The target was an ArsR family transcriptional regulator from Alphaproteobacteria.

Target sequence: MVQFVHPARGDITLEGVLAALADPMRLRIVKALLGQGDCLSCTAAAPCPDMAKSTLSNHFRVLREAGLIRTTKKGVENRNIVREADINARFPGLLKAILKHAGE

Starting binder sequence: SRQLRYQRQVLEMIIEALKYGSKEYKDFVRDETKRYLGKAKADIAAGNDTKENRKYKSLLESMLRALKKDDDKAIKKTLKAIKKFLQ

Predicted complex (target, then binder):
Amino acid sequence: MVQFVHPARGDITLEGVLAALADPMRLRIVKALLGQGDCLSCTAAAPCPDMAKSTLSNHFRVLREAGLIRTTKKGVENRNIVREADINARFPGLLKAILKHAGE
Amino acid sequence: SRQLRYQRQVLEMIIEALKYGSKEYKDFVRDETKRYLGKAKADIAAGNDTKENRKYKSLLESMLRALKKDDDKAIKKTLKAIKKFLQ
């Protein structure tokens, strides 16, 4: 298994987090990952079943580079988990507040 | 520094992924290396033109070339250079 490159907790920025979540598809991905409580493949967390693989991969890359998710490659599968502890340590209450109002 | 931590993570990921040697991991590293090379070029063009950044860029160029050709000898040679750079 191979871990993707991720920003350290201290390198996560507010602007990066907000920019990454300013997209309804990425909000749905983050909600899906938190709702499962487990690592999910990119396909399992897709906001819609017919989204192109390249578009979906780009959404995960944006979330990963912002520090919102951790991605591990295991064979052909990518496993994703929300970095909830890191985001909460950097910006207490922010993720919960954003997700509470997502879809309004 | 943040940049040095990032560069080390990239190079360590390349080493770890290529231990498997499968087409899947080679394709993964090729695609990722292309992305990171673009970023390294942009960093140098923006004025972060240091000896270390030039060496990092050069290692990514060599690896991308080796993977595009599926040249296992060139891949092994570049891995040795990467490991030496990380020492």

Every structure and every effect on binding described here was predicted by computation, not measured.

## Variant 1

Glu24Leu/Tyr25Arg/Tyr36Trp, made in the starting binder, was computed to be strongly unfavorable. All three positions lie on the binder's second helix. Glu24 had formed a salt bridge with target Lys73 and touched target Val76, while Tyr36 lay against target Val5. Tyr25 had contacted the target's Val2, Lys73 and Gly75, hydrogen bonding to the Gly75 backbone.

The variant could not be placed reliably on the target. Removing an acid and adding a base beside a lysine may have caused repulsion, but no substitution could be blamed individually. The starting design remained the baseline, the best design so far.

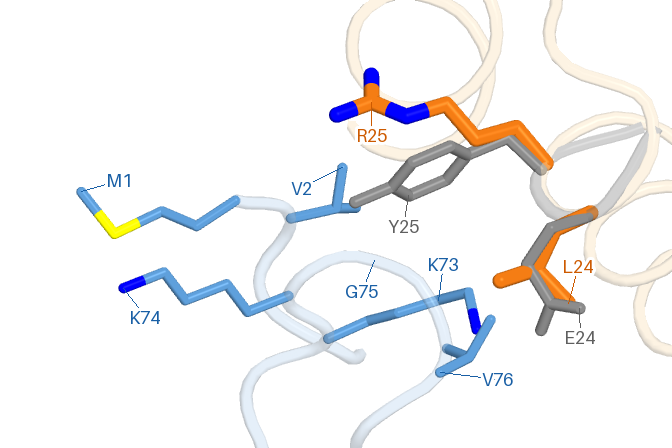
Tyr25Arg and Glu24Leu overlaid on the earlier pose near target Val2, Lys73, Gly75 and Val76, with old side chains gray, new ones orange and target residues blue. Throughout, dashed lines are the polar contacts of just the one model drawn; the text follows the consensus of the predictions, so the two can differ.

## Variant 2

Arg5Tyr/Glu16Ala/Tyr25Phe was also computed to be strongly unfavorable, and its binding mode was uncertain. On the binder's first helix, Arg5 had paired with target Asp11, whereas Glu16 only grazed the target's first two residues. Tyrosine cannot make that salt bridge, and phenylalanine at position 25 lacks the hydroxyl that could bond to the backbone of target Gly75. Either loss might have mattered.

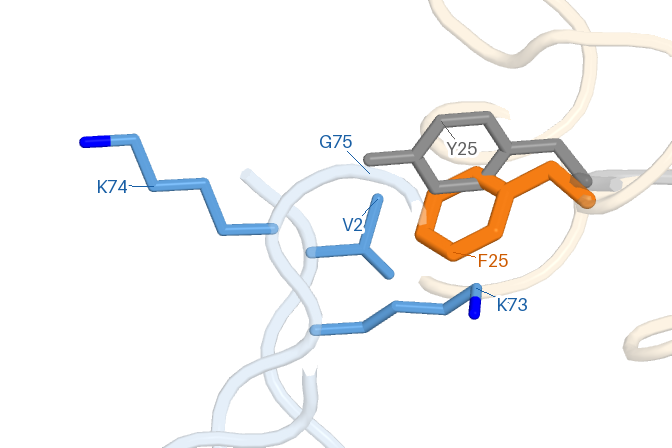
Tyr25Phe overlaid on the earlier pose beside target Val2, Lys73 and Gly75.

## Variant 3

The single substitution Phe28Met was computed to be favorable and became the baseline. From the second helix, Phe28 had rested against the target's Phe4 and Lys73. Methionine kept both partners and also reached target Val2, perhaps because its flexible, unbranched chain fitted between them better than a rigid ring.

Other binder residues adjusted. Tyr25 gained a hydrogen bond to the backbone of target Lys73, Glu32 met target Phe4, and Glu24 traded its Lys73 contact, salt bridge included, for one with target Gly75. Met13 lost touch with target Val2.

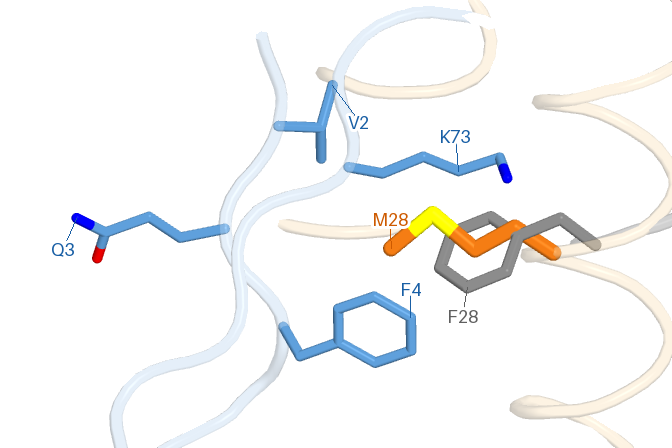
Phe28Met among target Val2, Phe4 and Lys73.

## Variant 4

On the new baseline, Tyr25Asp was computed to be highly unfavorable, leaving no dependable model of the complex. The binder's tyrosine had lain against target Val2, Lys73 and Gly75 and hydrogen bonded to the backbone of the latter two. Aspartate might seem a good partner for a lysine, but it is probably too short and polar to replace the ring or reach those backbone groups.

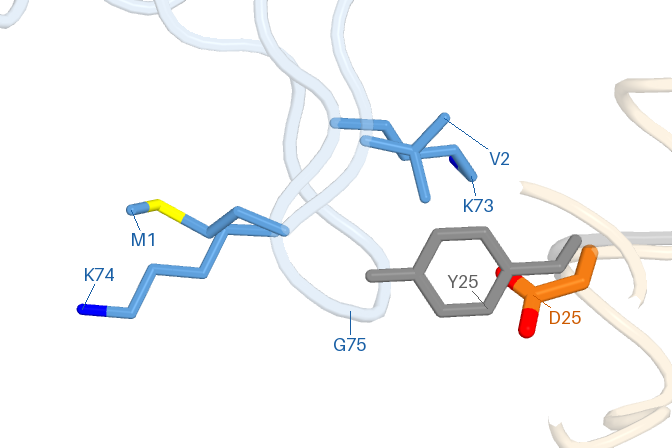
Tyr25Asp overlaid on the earlier pose near target Val2, Lys73 and Gly75.

## Variant 5

For Arg2Lys/Met13Ala/Lys39Asn, the computed effect was strongly unfavorable. In the baseline, binder Arg2 touched target Asp11, Met13 lay against target Val5, and Lys39 formed a salt bridge with target Glu65. The variant's position was too uncertain to read new contacts. Lysine preserves the charge at position 2, so the lost hydrophobic bulk at 13 and lost charge at 39 were the likelier causes.

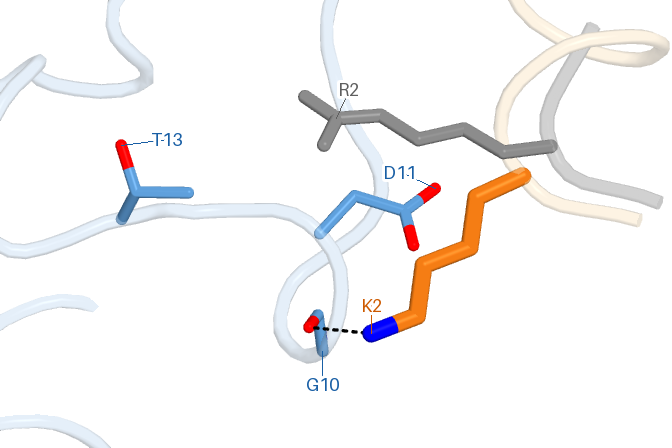
Arg2Lys beside target Gly10, Asp11 and Thr13.

## Variant 6

Met28Leu was computed to be strongly unfavorable. Like the original phenylalanine, leucine touched the target's Phe4 and Lys73 but missed Val2. Binder Tyr25 lost its hydrogen bond to the backbone of target Lys73, although Met13 regained target Val2. All three side chains tried here are hydrophobic, so shape and reach probably set methionine apart.

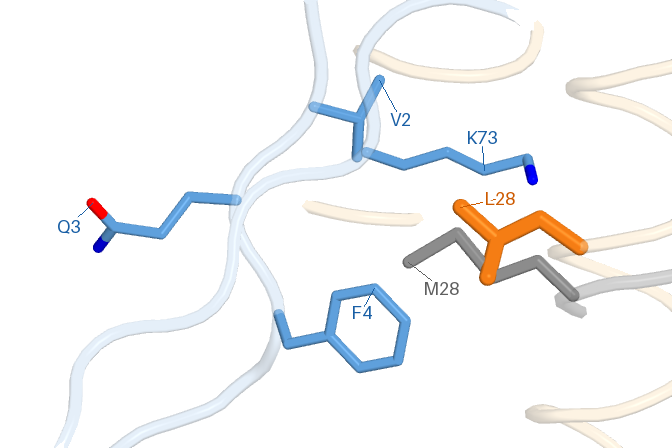
Met28Leu among target Val2, Phe4 and Lys73.

## Variant 7

Ala17Gly removed only a methyl group, yet it was computed to be highly unfavorable and gave no reliable binding mode. That methyl, on the binder's first helix, had contacted target Val2. Glycine may have left a gap there, and its flexible backbone also tends to destabilize helices.

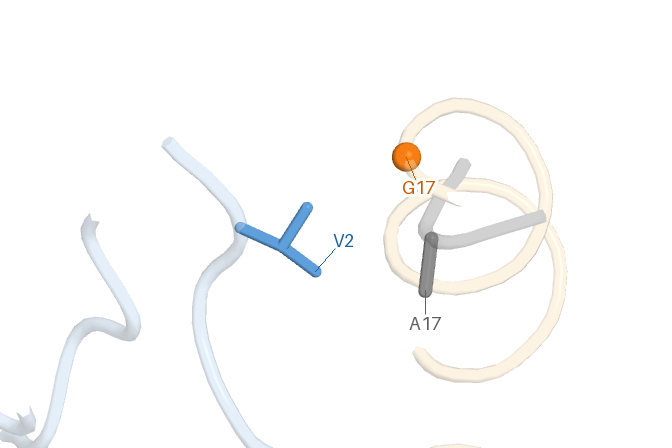
Ala17Gly overlaid on the earlier pose next to target Val2.

## Variant 8

Combining Arg2Phe/Glu24Asp/Glu32Lys was computed to be strongly unfavorable. The binder's Arg2 had touched target Asp11, Glu24 had met target Gly75 and Val76, and Glu32 had lain against target Phe4. The variant found no well-defined position. A nonpolar ring beside an aspartate, a shorter acid and a reversed charge were all plausible liabilities, and their effects could not be separated.

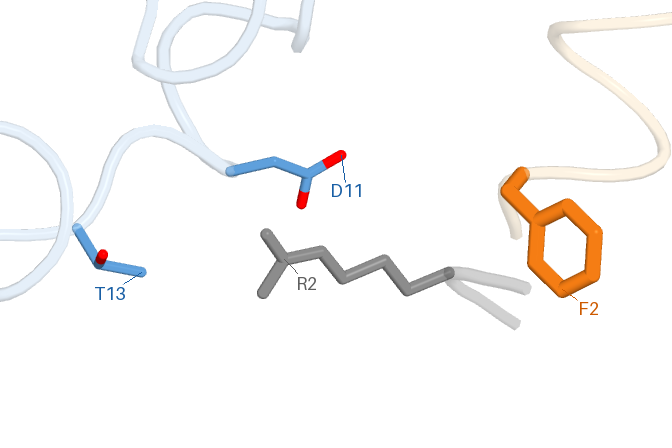
Arg2Phe overlaid on the earlier pose near target Asp11 and Thr13.

## Variant 9

Arg5Met/Glu16Lys/Glu24Gln was likewise computed to be strongly unfavorable, with no trustworthy arrangement of the two chains. Methionine could not keep binder Arg5's salt bridge to target Asp11. The other substitutions reversed a charge that had sat against target Val2 and neutralized one beside target Gly75 and Val76. Together they made this end of the binder more positive, which may suit the region around target Lys73 poorly.

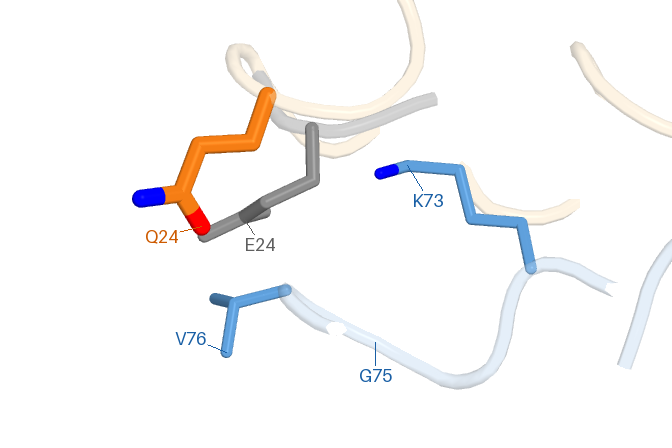
Glu24Gln overlaid on the earlier pose near target Lys73, Gly75 and Val76.

## Variant 10

Arg35Tyr was computed to be favorable and was carried forward with Met28. On the binder's second helix, Arg35 had pressed against target Arg61, bringing two positive charges together. Tyrosine kept that contact and extended it to target Glu65, while the neighboring binder Tyr36 gained a hydrogen bond to Glu65. The benefit probably came from relieving repulsion while offering the target helix a broad, neutral surface.

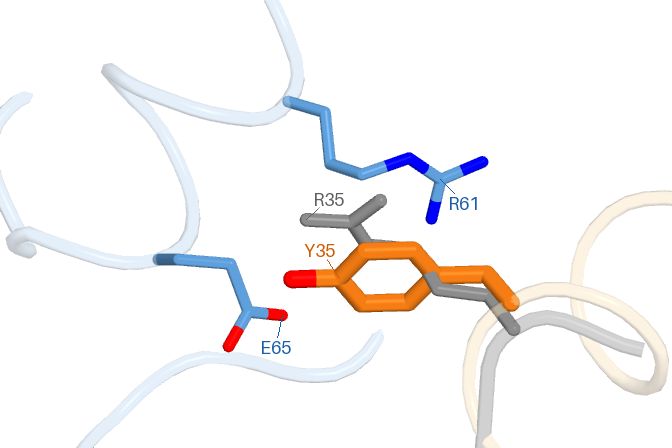
Arg35Tyr beside target Arg61 and Glu65.

## Variant 11

Against this baseline, Tyr25Leu was computed to be unfavorable. Leucine still contacted the target's Val2 and Lys73 but lost Gly75, including the backbone hydrogen bond. Binder Tyr20 also lost its contacts with target Met1 and Val2. The penalty was milder than for aspartate, suggesting that hydrophobic bulk does part of the job at position 25 and that tyrosine's length and hydroxyl add to it.

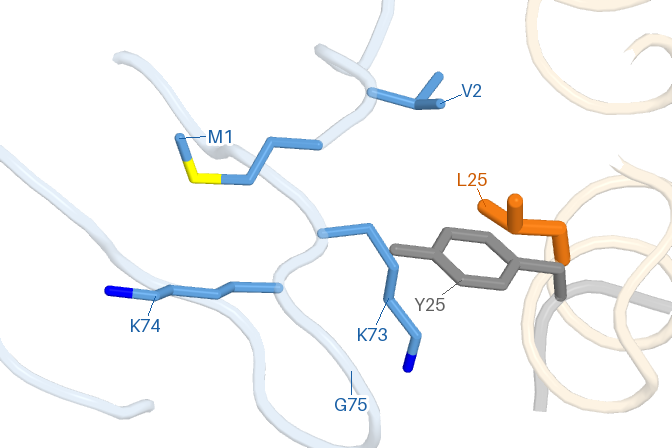
Tyr25Leu near target Met1, Val2, Lys73 and Gly75.

## Variant 12

Replacing three tyrosines through Tyr6Ser/Tyr25Glu/Tyr36Ile was computed to be highly unfavorable. Binder Tyr6 and Tyr36 had each touched target Val5 and hydrogen bonded to target Glu65, while Tyr25 held the Val2, Lys73 and Gly75 site. No credible placement emerged for the variant. None of the replacements combines a large ring with a polar tip, so both ends of the interface may have suffered.

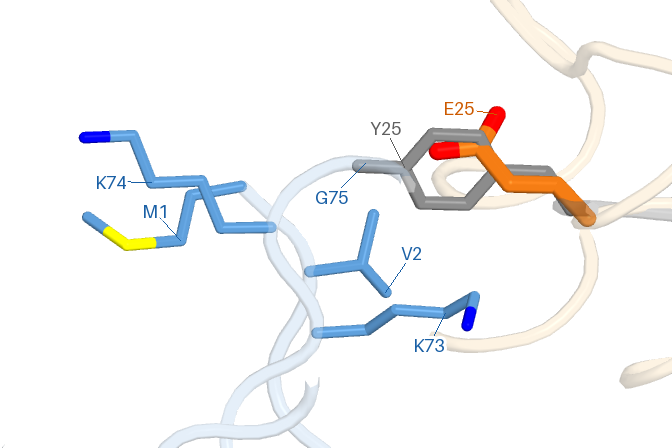
Tyr25Glu overlaid on the earlier pose near target Val2, Lys73 and Gly75.

## Variant 13

Val10Ser/Tyr20Met/Lys55Glu was computed to be favorable, and all three substitutions joined the baseline. Binder Val10 had lain against target Val5, which serine only brushed. Tyr20 had touched target Val2 and hydrogen bonded to the backbone of target Met1, whereas methionine made only glancing contact with either. Position 55, on the third helix, had no lasting target contact before or after.

Elsewhere, binder Tyr6 settled against target Glu65, Met13 shifted from target Val5 to Val2, and Tyr36 lost its bond to Glu65. These contacts did not clearly explain the gain, and no substitution could be credited alone.

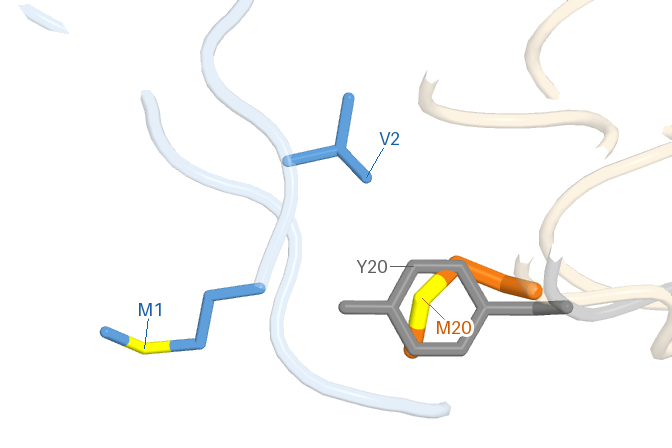
Tyr20Met beside target Met1 and Val2.

## Variant 14

The charge reversal Glu24Lys was computed to be strongly unfavorable. Glutamate had contacted the target's Gly75 and Val76, but lysine found no stable partner. The binder shifted on the target, and its Tyr25 lost contact with Gly75. Repulsion from the target's nearby Lys73 and Lys74 was a plausible cause, even though Glu24 no longer formed a salt bridge there.

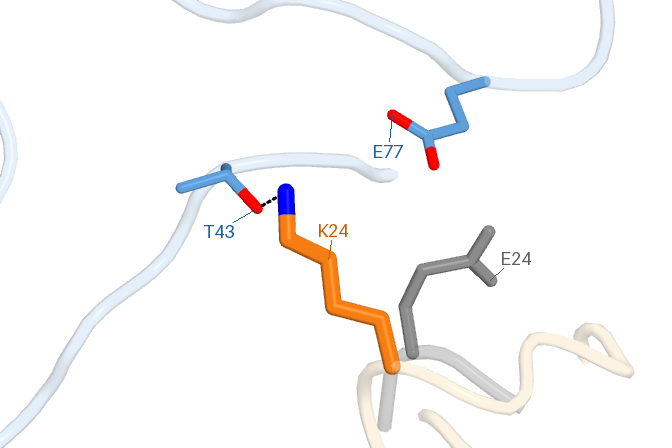
Glu24Lys with target Thr43 and Glu77, with the old binder overlaid on the new pose.

## Variant 15

With Glu32Met, the computed effect was again strongly unfavorable, and the complex could not be modelled reliably. In this baseline, binder Glu32 lay against target Phe4 and formed salt bridges with target Arg61 and Arg64. Methionine could plausibly cover the phenylalanine but cannot pair with the arginines, which points to the negative charge as the important feature.

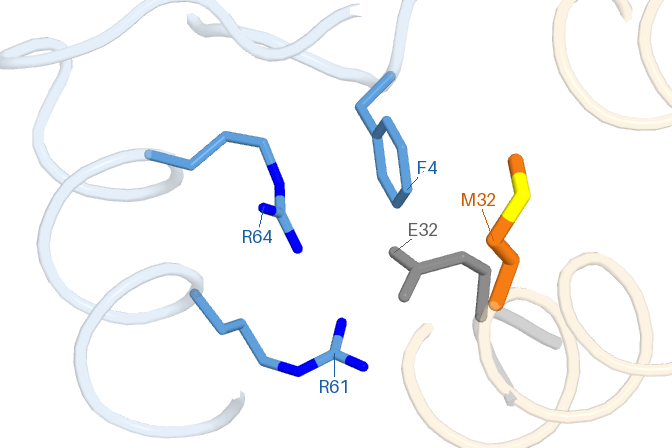
Glu32Met overlaid on the earlier pose near target Phe4, Arg61 and Arg64.

## Variant 16

Glu16Ala/Met28Leu/Lys39Arg was computed to be highly unfavorable. Binder position 16 only skimmed target Val2 with either residue, and Arg39 preserved the salt bridge to target Glu65. Leu28, however, again failed to reach Val2, and binder Glu24 and Tyr25 both lost target Gly75. Because Met28Leu alone had carried a large penalty on an earlier baseline, it was the likeliest cause.

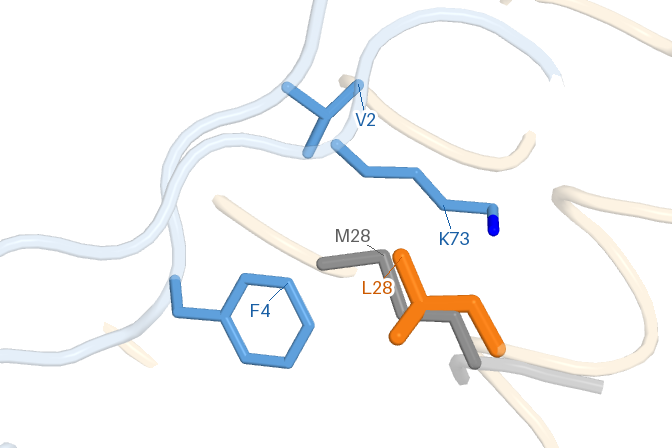
Met28Leu with target Val2, Phe4 and Lys73.

## Variant 17

Tested alone, Arg2Lys was computed to be about neutral, so the baseline kept arginine. Lysine stayed in contact with target Asp11 but gave up the hydrogen bond to its backbone, which therefore seemed dispensable. This supported the inference that the penalty in variant 5 came from Met13Ala, Lys39Asn or both.

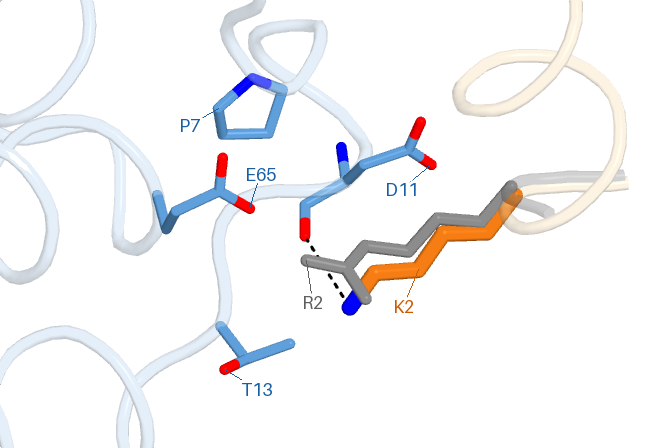
Arg2Lys near target Pro7, Asp11 and Thr13.

## Variant 18

Tyr36Leu was computed to be unfavorable. The binder's tyrosine had rested against target Val5, whereas leucine made no persistent target contact, presumably because it is shorter. Binder Met13 moved from target Val2 to Val5, but this apparently did not compensate.

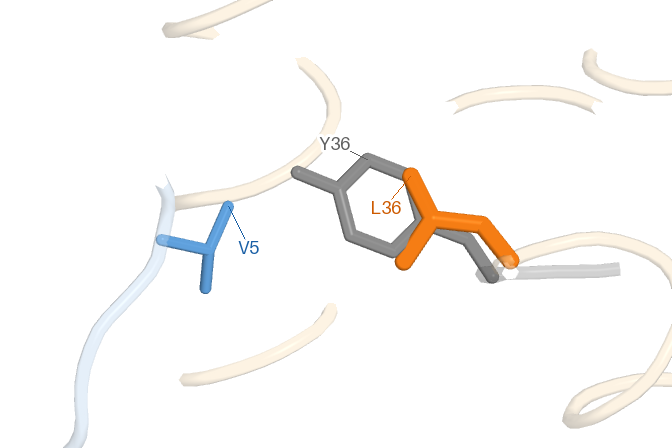
Tyr36Leu next to target Val5.

## What the predictions favor

The best design was variant 13, which carried Val10Ser/Tyr20Met/Phe28Met/Arg35Tyr/Lys55Glu relative to the start. It was computed to be far more favorable than the starting binder, with a confidently predicted interface.

Final binder sequence: SRQLRYQRQSLEMIIEALKMGSKEYKDMVRDETKYYLGKAKADIAAGNDTKENREYKSLLESMLRALKKDDDKAIKKTLKAIKKFLQ

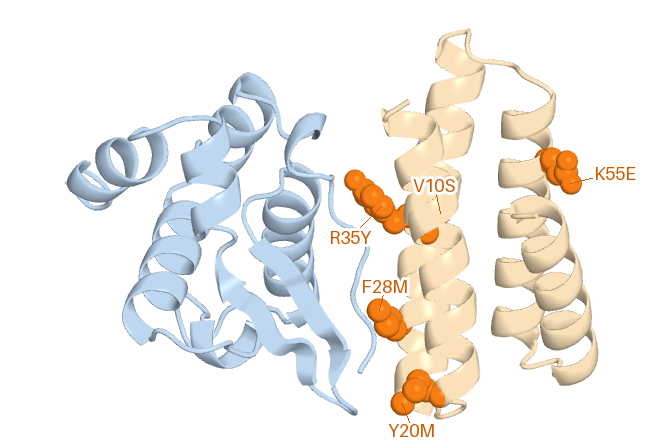
The final complex, with the target pale blue, the binder pale orange and side chains that differ from the start as orange spheres.

The predictions favor a binder whose first two helices cover the target's hydrophobic Val2, Phe4 and Val5. Methionine suits binder position 28, where it spans target Val2, Phe4 and Lys73 better than leucine or phenylalanine. Position 25 favors tyrosine, which combines bulk with hydrogen bonds to the backbone of target Lys73 and Gly75. Ala17 against Val2 and Tyr36 against Val5 are worth keeping, as glycine and leucine, respectively, fared worse.

Around this core, the predictions favor matching the target's charges. That means glutamate at binder position 32 for target Arg61 and Arg64, glutamate rather than lysine at 24, and neutral tyrosine rather than arginine at 35. Binder Arg5 and Lys39 pair with target Asp11 and Glu65, and Tyr6, Gln9 and Met13 line the target's N-terminal loop, although none of these was tested alone. Position 2 accepts either arginine or lysine. The main things to avoid are positive charge facing the target's basic residues and substitutions that pull the binder away from target Val2 or Gly75.